Designing a minibinder against an archaeal PadR family regulator

A tyrosine projects from a helix of the target, with several lysines around it and a pair of threonines near the start of the same helix. This site belongs to a PadR family transcriptional regulator from a Candidatus Aenigmatarchaeota archaeon. All structures and outcomes described here were predicted by computation, and none was checked by experiment.

Target sequence: MQRPHERLKRKIEKENLWLFILSVLERNNNLTGAEIKQRLLEDFSLRIGTVTSYKVLYLLERGGYVKKERNKKTYSITIEGKKELKRGTSLLGEYNRILKHRIKVKRT

Starting binder sequence: MSAHYRRVLTTLINRADALEKRAKLHSDEFEDQVEKVRKAIERLKAALGDPGMTEKEGNDSISDTAMEVVKAQYDFDQQFGAGDDPPDID

Here is the predicted structure of the unmutated complex.
């Protein structure tokens, strides 16, 4: 029996893992995939599978949002990755504001 | 072999199985790529079964093999559209 807001949380996390990975890398660069997975658990209580995390990292790398370091096992956020993170968090803030205004309109 | 390693290995095997089935339905040109994935999985299985393996060596082997699988999936999806992945059981 899952409440609607709990379901929202899971869908955001499952379909937007890139937000959380970029947030981890903005705070701590040069992390391995295993270290990123550990940080997701520590910072967000987010448990993800190992293969899932490498898939998202690959897609982020292909998009230019992370860079795999020359020594091959660490990831860093790029300038474009920082911009994309900011766009994503700004978008979430915008929806928060929109939904609060509609609550007031519906009172009438 | 630890439960974590077994789950990661099983996930990669299941994803390779799914990729092979899609390749057979759509294009012979991906058979070489599926073979490369299968060889990478066999190397991972051997590494994870080695009692002398360190955690770093295990993580490195997992990273390399996962990237082979993910790259093959990406290439196939670009040409034929994304399919459903078997679950990540880790």
């Amino acid at each position: 029996m899952q409440r609607p807001h709990e379901r929202l949380k899971r869908k955001i996390e499952k379909e937007n893992l890139w937000l959380f990975i970029l947030s981890v890398l903005e705070r701590n660069n040069n992390l391995t995939g295993a270290e990123i997975k550990q940080r997701l658990l520590e910072d967000f209580s987010l448990r993800i599978g190992t293969v899932t995390s490498y898939k998202v990292l690959y897609l982020l790398e292909r998009g230019g949002y992370v860079k795999k370091e020359r020594n091959k096992k660490t990831y860093s956020i790029t300038i474009e990755g920082k911009k994309e993170l900011k766009r994503g968090t700004s978008l979430l803030g915008e929806y928060n504001r929109i939904l609060k205004h509609r609550i007031k309109v519906k009172r009438t | 072999m630890s439960a974590h390693y077994r789950r990661v290995l099983t996930t990669l095997i299941n994803r390779a199985d799914a990729l092979e089935k899609r390749a057979k339905l759509h294009s012979d040109e991906f058979e070489d790529q599926v073979e490369k994935v299968r060889k990478a999985i066999e190397r991972l299985k051997a590494a994870l079964g080695d009692p002398g393996m360190t955690e770093k060596e295990g993580n490195d082997s997992i990273s390399d093999t996962a990237m082979e699988v993910v790259k093959a999936q990406y290439d196939f999806d670009q040409q034929f559209g994304a399919g459903d992945d078997p679950p990540d059981i880790d």

The 90-residue binder began with its first helix against the target's Thr50 and Val51, and its third against Tyr54, Lys55, Tyr58, Leu59, Arg62 and Lys73. Its acidic C-terminal loop reached the target's Lys37, Lys55 and the stretch from Gly49 to Thr52. Each round made one replacement in the working design, the best binder so far, and was compared with it.

1. Thr11Ile, in the binder's first helix, was predicted to weaken binding. Threonine had rested against the target's Val51, which isoleucine only grazed despite being more hydrophobic. New contacts formed elsewhere, but binder Val8 and Leu12 lost theirs and Asp85 lost its salt bridge to target Lys55, suggesting that the extra bulk shifted the binder. Thr11 was retained.

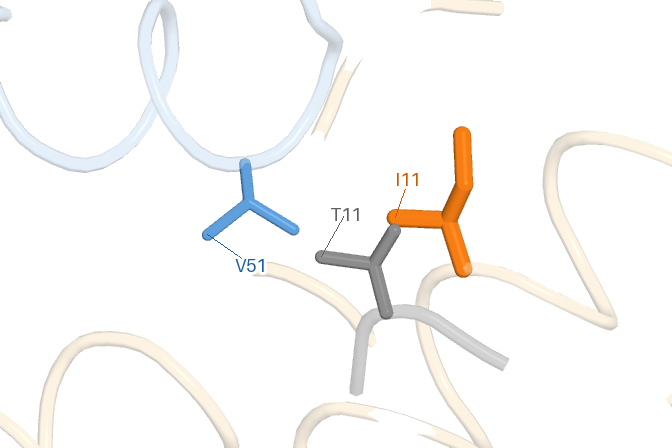
Thr11Ile beside target Val51, with the old side chain in gray, the new one in orange and target residues in blue. These views use one predicted model apiece and draw its polar contacts as dashes; the text follows the consensus of the predictions, so the two can differ.

2. Leu12Met had a strongly negative predicted effect. Leucine in the first helix had lain against the target's Val51, whereas with methionine the binder could not be placed reliably. The branched side chain may have fitted better than a flexible one, but there were no dependable contacts to confirm this.

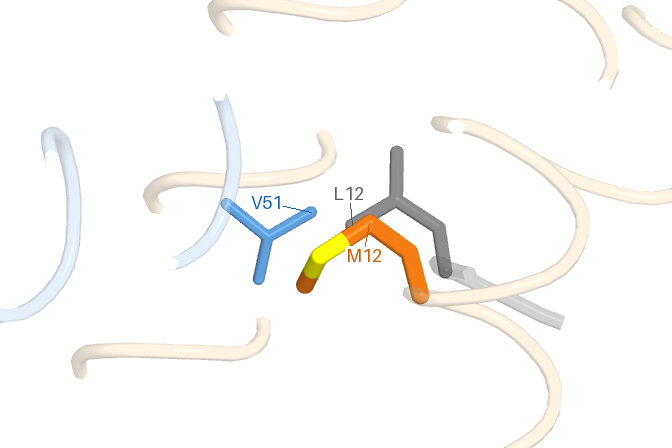
Leu12Met with target Val51.

3. With Met67Gln, in the third helix, the modelled interaction got weaker. Methionine had spanned the target's Tyr54 and Tyr58, while glutamine instead hydrogen-bonded to Lys68 and Tyr75. These polar contacts apparently did not repay the loss of a nonpolar side chain against the aromatic rings, and Met67 stayed.

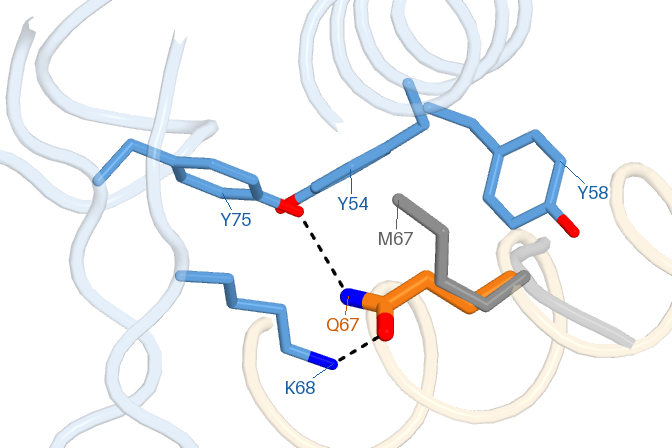
Met67Gln among target Tyr54, Tyr58, Lys68 and Tyr75.

4. Ile62Tyr, also in the third helix, was predicted to weaken binding greatly. Isoleucine had only brushed the target's Thr50 and Tyr54, yet the tyrosine variant gave no trustworthy arrangement of the complex. A large ring may have had no room there, although the contacts left the cause open.

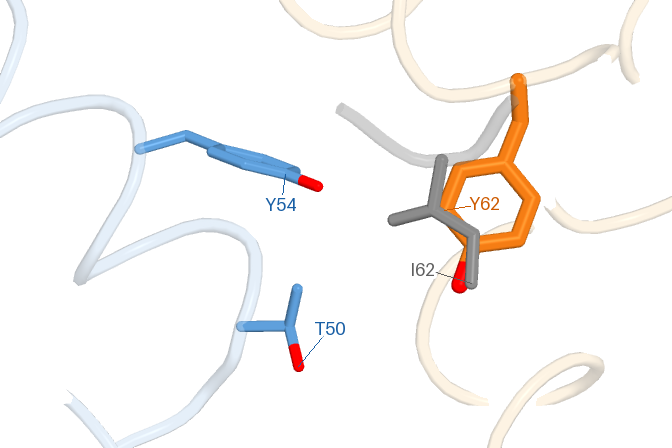
Ile62Tyr near target Thr50 and Tyr54.

5. The predicted effect of Val70Thr was negative. Both side chains, similar in shape, lay on the third helix against the target's Lys55 and Tyr58. Exchanging a methyl group for a hydroxyl probably put a polar group where a nonpolar surface was preferred. In the first helix, Val8 also lost target Thr50 as Arg15 reached Val51.

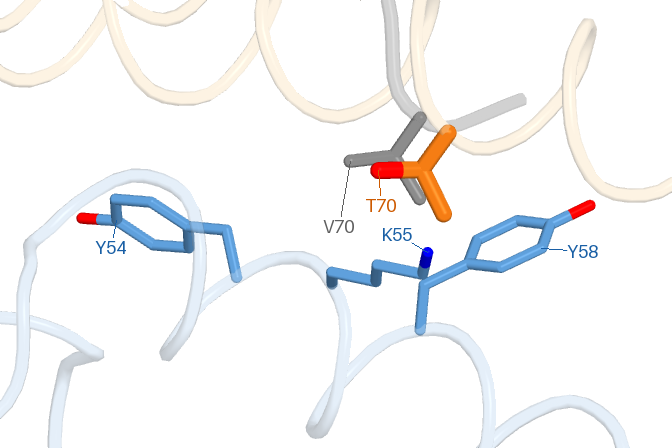
Val70Thr with target Tyr54, Lys55 and Tyr58.

6. Ser63Glu was predicted to strengthen binding. Serine, on the third helix, had touched only the target's Tyr54. Glutamate kept that contact and extended to the target's strands, lying against Lys73, forming a salt bridge with Lys68 and hydrogen-bonding to Tyr75. Its length and negative charge seemed well matched to this basic patch, and Glu63 entered the working design.

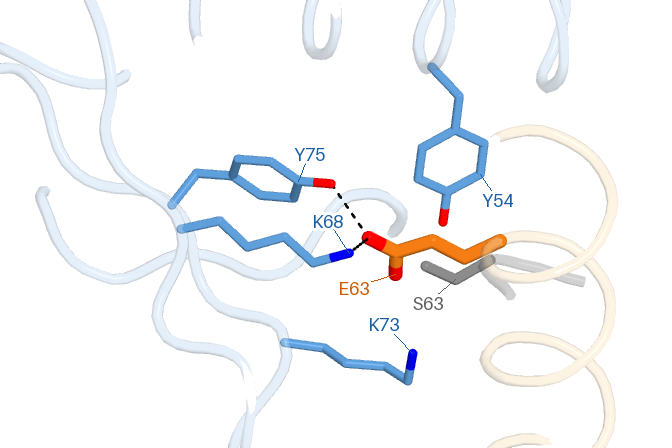
Ser63Glu among target Tyr54, Lys68, Lys73 and Tyr75.

7. Asp88Ser, in the binder's terminal loop, made the modelled interaction weaker. Aspartate had hydrogen-bonded to the backbone of target Val51 and Thr52 and to the Thr52 side chain, plausibly because a carboxylate suits the free amide groups at the start of a helix. Serine held no lasting contact, and binder Asp90 also lost bonds to target Lys37 and Thr50. New contacts from binder Arg15 did not appear to compensate, so Asp88 remained.

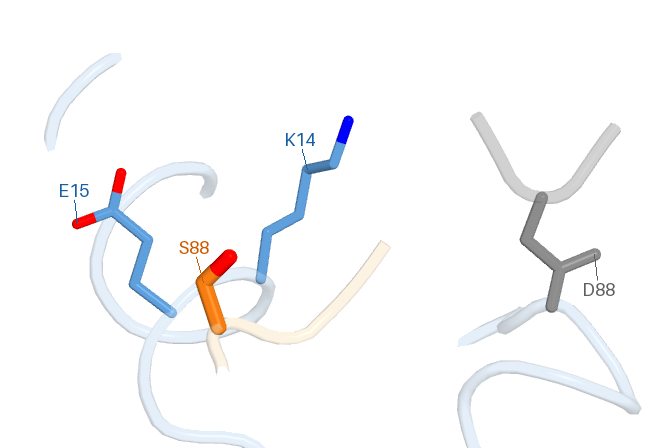
Asp88Ser with the old binder laid onto the new pose, showing target Lys14 and Glu15.

8. For Val70Leu, the predicted effect was negative. Leucine stayed against the target's Lys55 but exchanged Tyr58 for Tyr54. Taken with the threonine variant, this suggested that the position needed both the nonpolar character and the compact shape of valine.

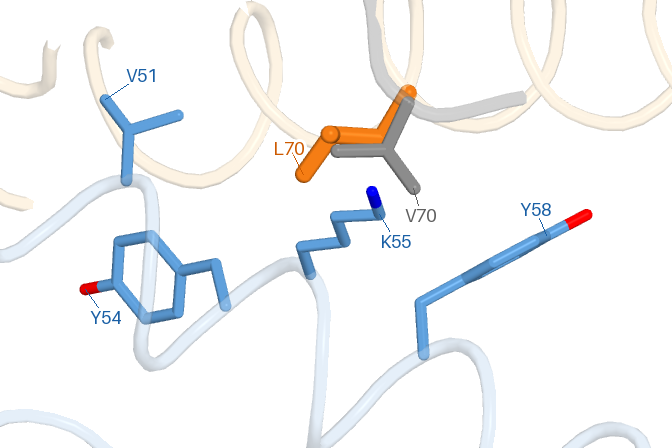
Val70Leu with target Val51, Tyr54, Lys55 and Tyr58.

9. Asp84Glu, in the terminal loop, had a positive predicted effect. Neither residue kept a persistent contact with the target, so any benefit was presumably indirect. Binder Arg15 gained a hydrogen bond to target Thr52 and no longer sat close to the like charge of Lys55, which may explain the gain. Glu84 was carried forward.

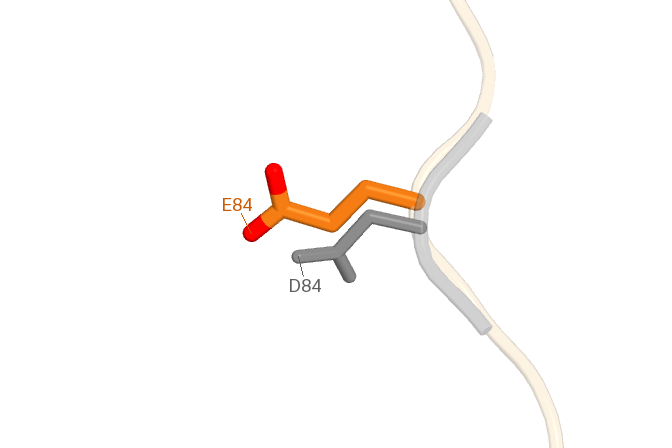
Asp84Glu, with no target residue close enough to be drawn.

10. The modelled interaction got weaker with Asp64Glu. Aspartate on the third helix had formed a salt bridge with the target's Lys73, but glutamate found no stable partner. The charge was unchanged, so the added methylene probably carried the carboxylate out of position.

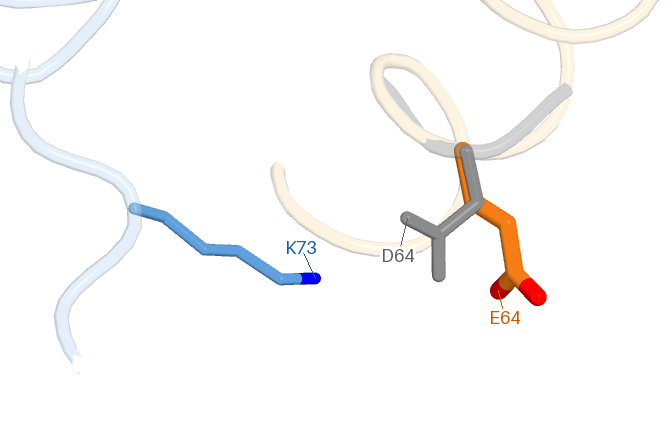
Asp64Glu beside target Lys73.

11. Arg15Gln, in the first helix, was predicted to weaken binding sharply. Arginine had leaned on the target's Val51 and hydrogen-bonded to Thr52. The shorter glutamine scarcely reached Val51 and made no such bond, while binder Val8 lost target Thr50. Reduced reach was a likely cause, and Arg15 was left in place.

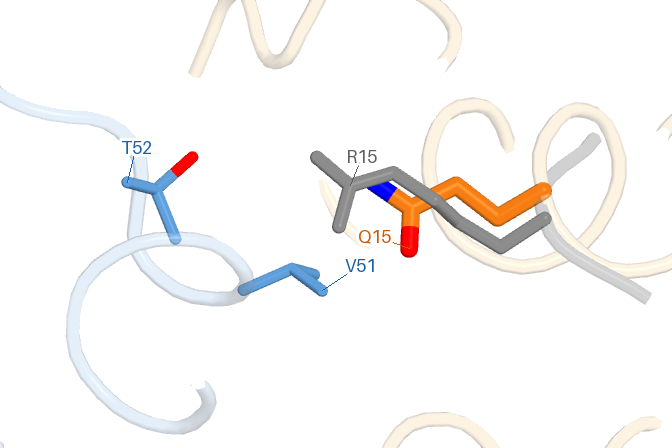
Arg15Gln with target Val51 and Thr52.

12. Asp64Tyr had a negative predicted effect. The salt bridge to the target's Lys73 disappeared, and the ring supplied no consistent contact in return. Binder Arg15 and Asp88 also lost hydrogen bonds to target Thr52 and the Thr50 backbone, respectively. As with glutamate, the result pointed to a need for a short acidic side chain.

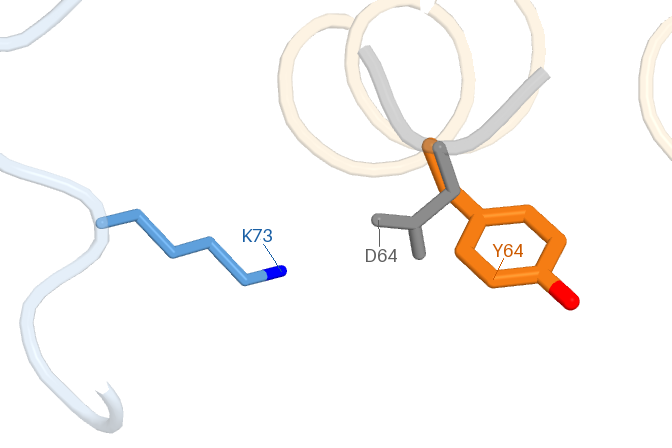
Asp64Tyr beside target Lys73.

13. With Asp88Thr, the modelled interaction became much weaker. The aspartate's hydrogen bonds along the target backbone from Thr50 to Thr52 gave way to a glancing contact with Thr52, and binder Asp90 again lost bonds to target Lys37 and Thr50. Neither small hydroxyl residue could replace the carboxylate, which appeared to hold the end of the loop in place.

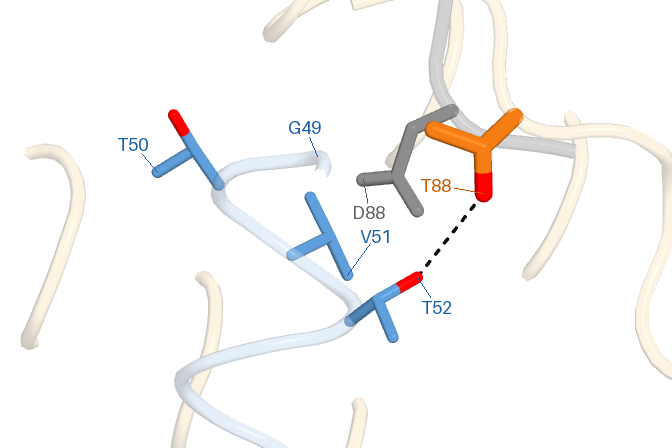
Asp88Thr with target Gly49, Thr50, Val51 and Thr52.

14. Glu63Phe was predicted to weaken binding. Phenylalanine lay against the target's Tyr54, Lys68 and Lys73, but could form neither the salt bridge to Lys68 nor the hydrogen bond to Tyr75. Although binder Asp60 gained a salt bridge to target Lys73, filling the space seemed less valuable than satisfying those polar groups. Glu63 was kept.

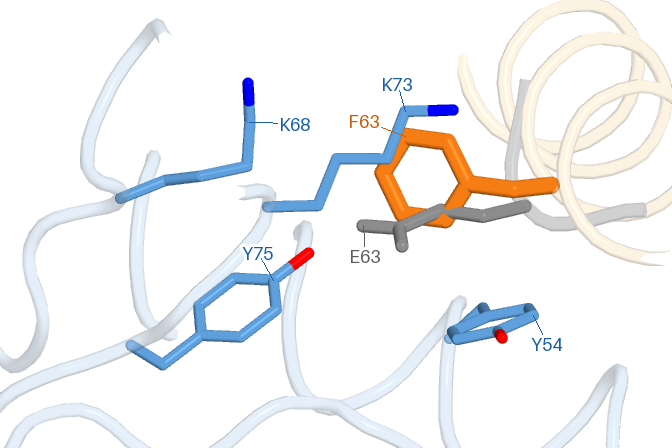
Glu63Phe among target Tyr54, Lys68, Lys73 and Tyr75.

15. The predicted effect of Asp90Ala, at the binder's C-terminus, was strongly negative. Aspartate had paired with the target's Lys37 and hydrogen-bonded to both the backbone and side chain of Thr50, whereas alanine made no sustained contact. Binder Asp88 and Arg15 each lost a hydrogen bond too, suggesting that the terminal aspartate supported neighbouring interactions.

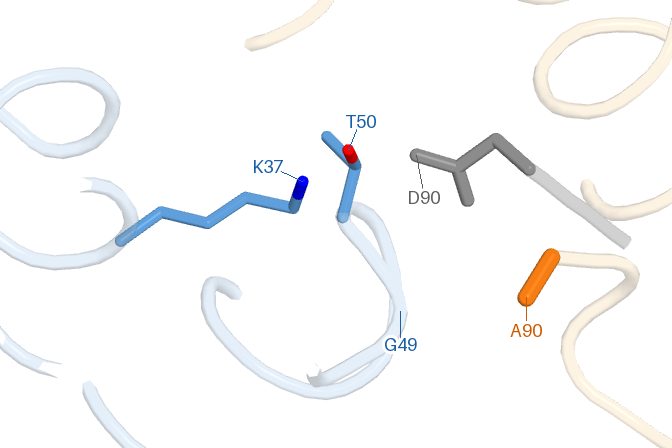
Asp90Ala with target Lys37, Gly49 and Thr50.

16. Arg15Trp made the modelled interaction stronger. Tryptophan gave up the hydrogen bond to the target's Thr52 but lay against both Val51 and Lys55, and binder Gln73 gained a hydrogen bond to that lysine. Unlike the smaller glutamine, the broad ring could cover this surface, and unlike arginine it brought no positive charge, which probably accounted for the advantage. Trp15 joined the working design.

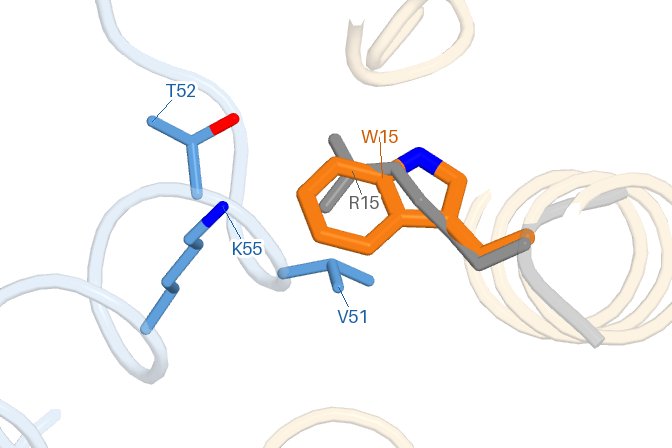
Arg15Trp with target Val51, Thr52 and Lys55.

17. Thr11Lys was predicted to weaken binding substantially. Lysine made only slight contact with the target's Val51, binder Gln73 lost its bond to target Lys55, and Asp88 no longer rested against Thr52. Like isoleucine, lysine may have been too large, and its charge may have been a further liability beside a basic site. Thr11 remained.

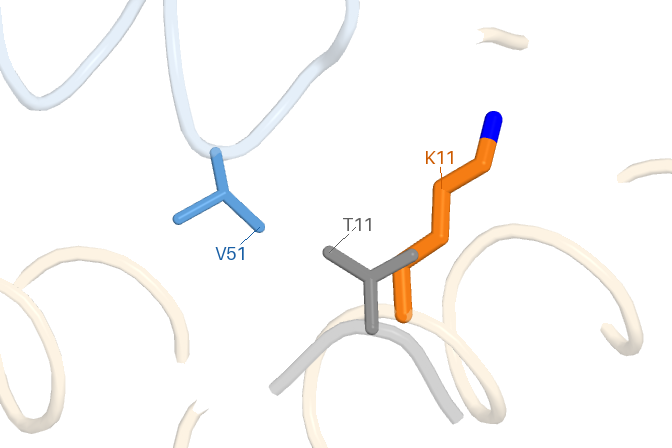
Thr11Lys beside target Val51.

The best design overall carried Arg15Trp/Ser63Glu/Asp84Glu. It was predicted to bind much more strongly than the starting binder, and its interface was modelled with confidence.

Final binder sequence: MSAHYRRVLTTLINWADALEKRAKLHSDEFEDQVEKVRKAIERLKAALGDPGMTEKEGNDSIEDTAMEVVKAQYDFDQQFGAGEDPPDID

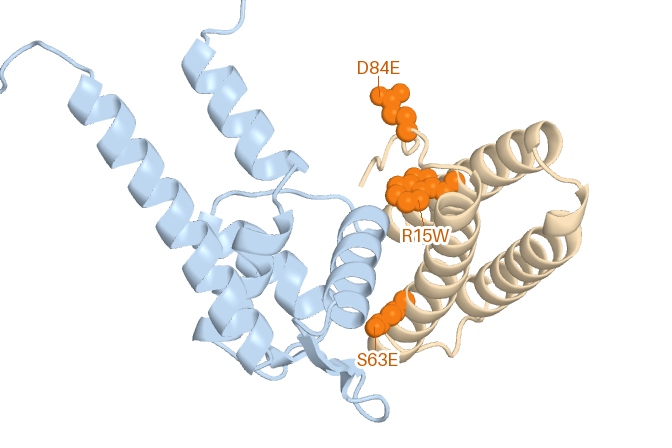
The final complex, with the target in pale blue, the binder in pale orange and the side chains that differ from the start as orange spheres.

For this target, the predictions favored a nonpolar centre bordered by well-placed acids. In the centre, binder Met67 and Val70 covered the target's Tyr54, Lys55 and Tyr58, with Tyr74 alongside, although that position was never varied. Around target Val51, the preference was for a small Thr11, a branched Leu12 and a large, uncharged Trp15.

At the edges, the modelled complex favored carboxylates of the proper length: binder Glu63 for target Lys68 and Tyr75, Asp64 for Lys73, and Asp88 and Asp90 for the stretch from Thr50 to Thr52 and for Lys37. Glu84 seemed to help indirectly. The predictions argued against removing the loop aspartates at binder positions 88 and 90, making 67 or 70 polar, and adding bulk at 11, 62, 64 or 70.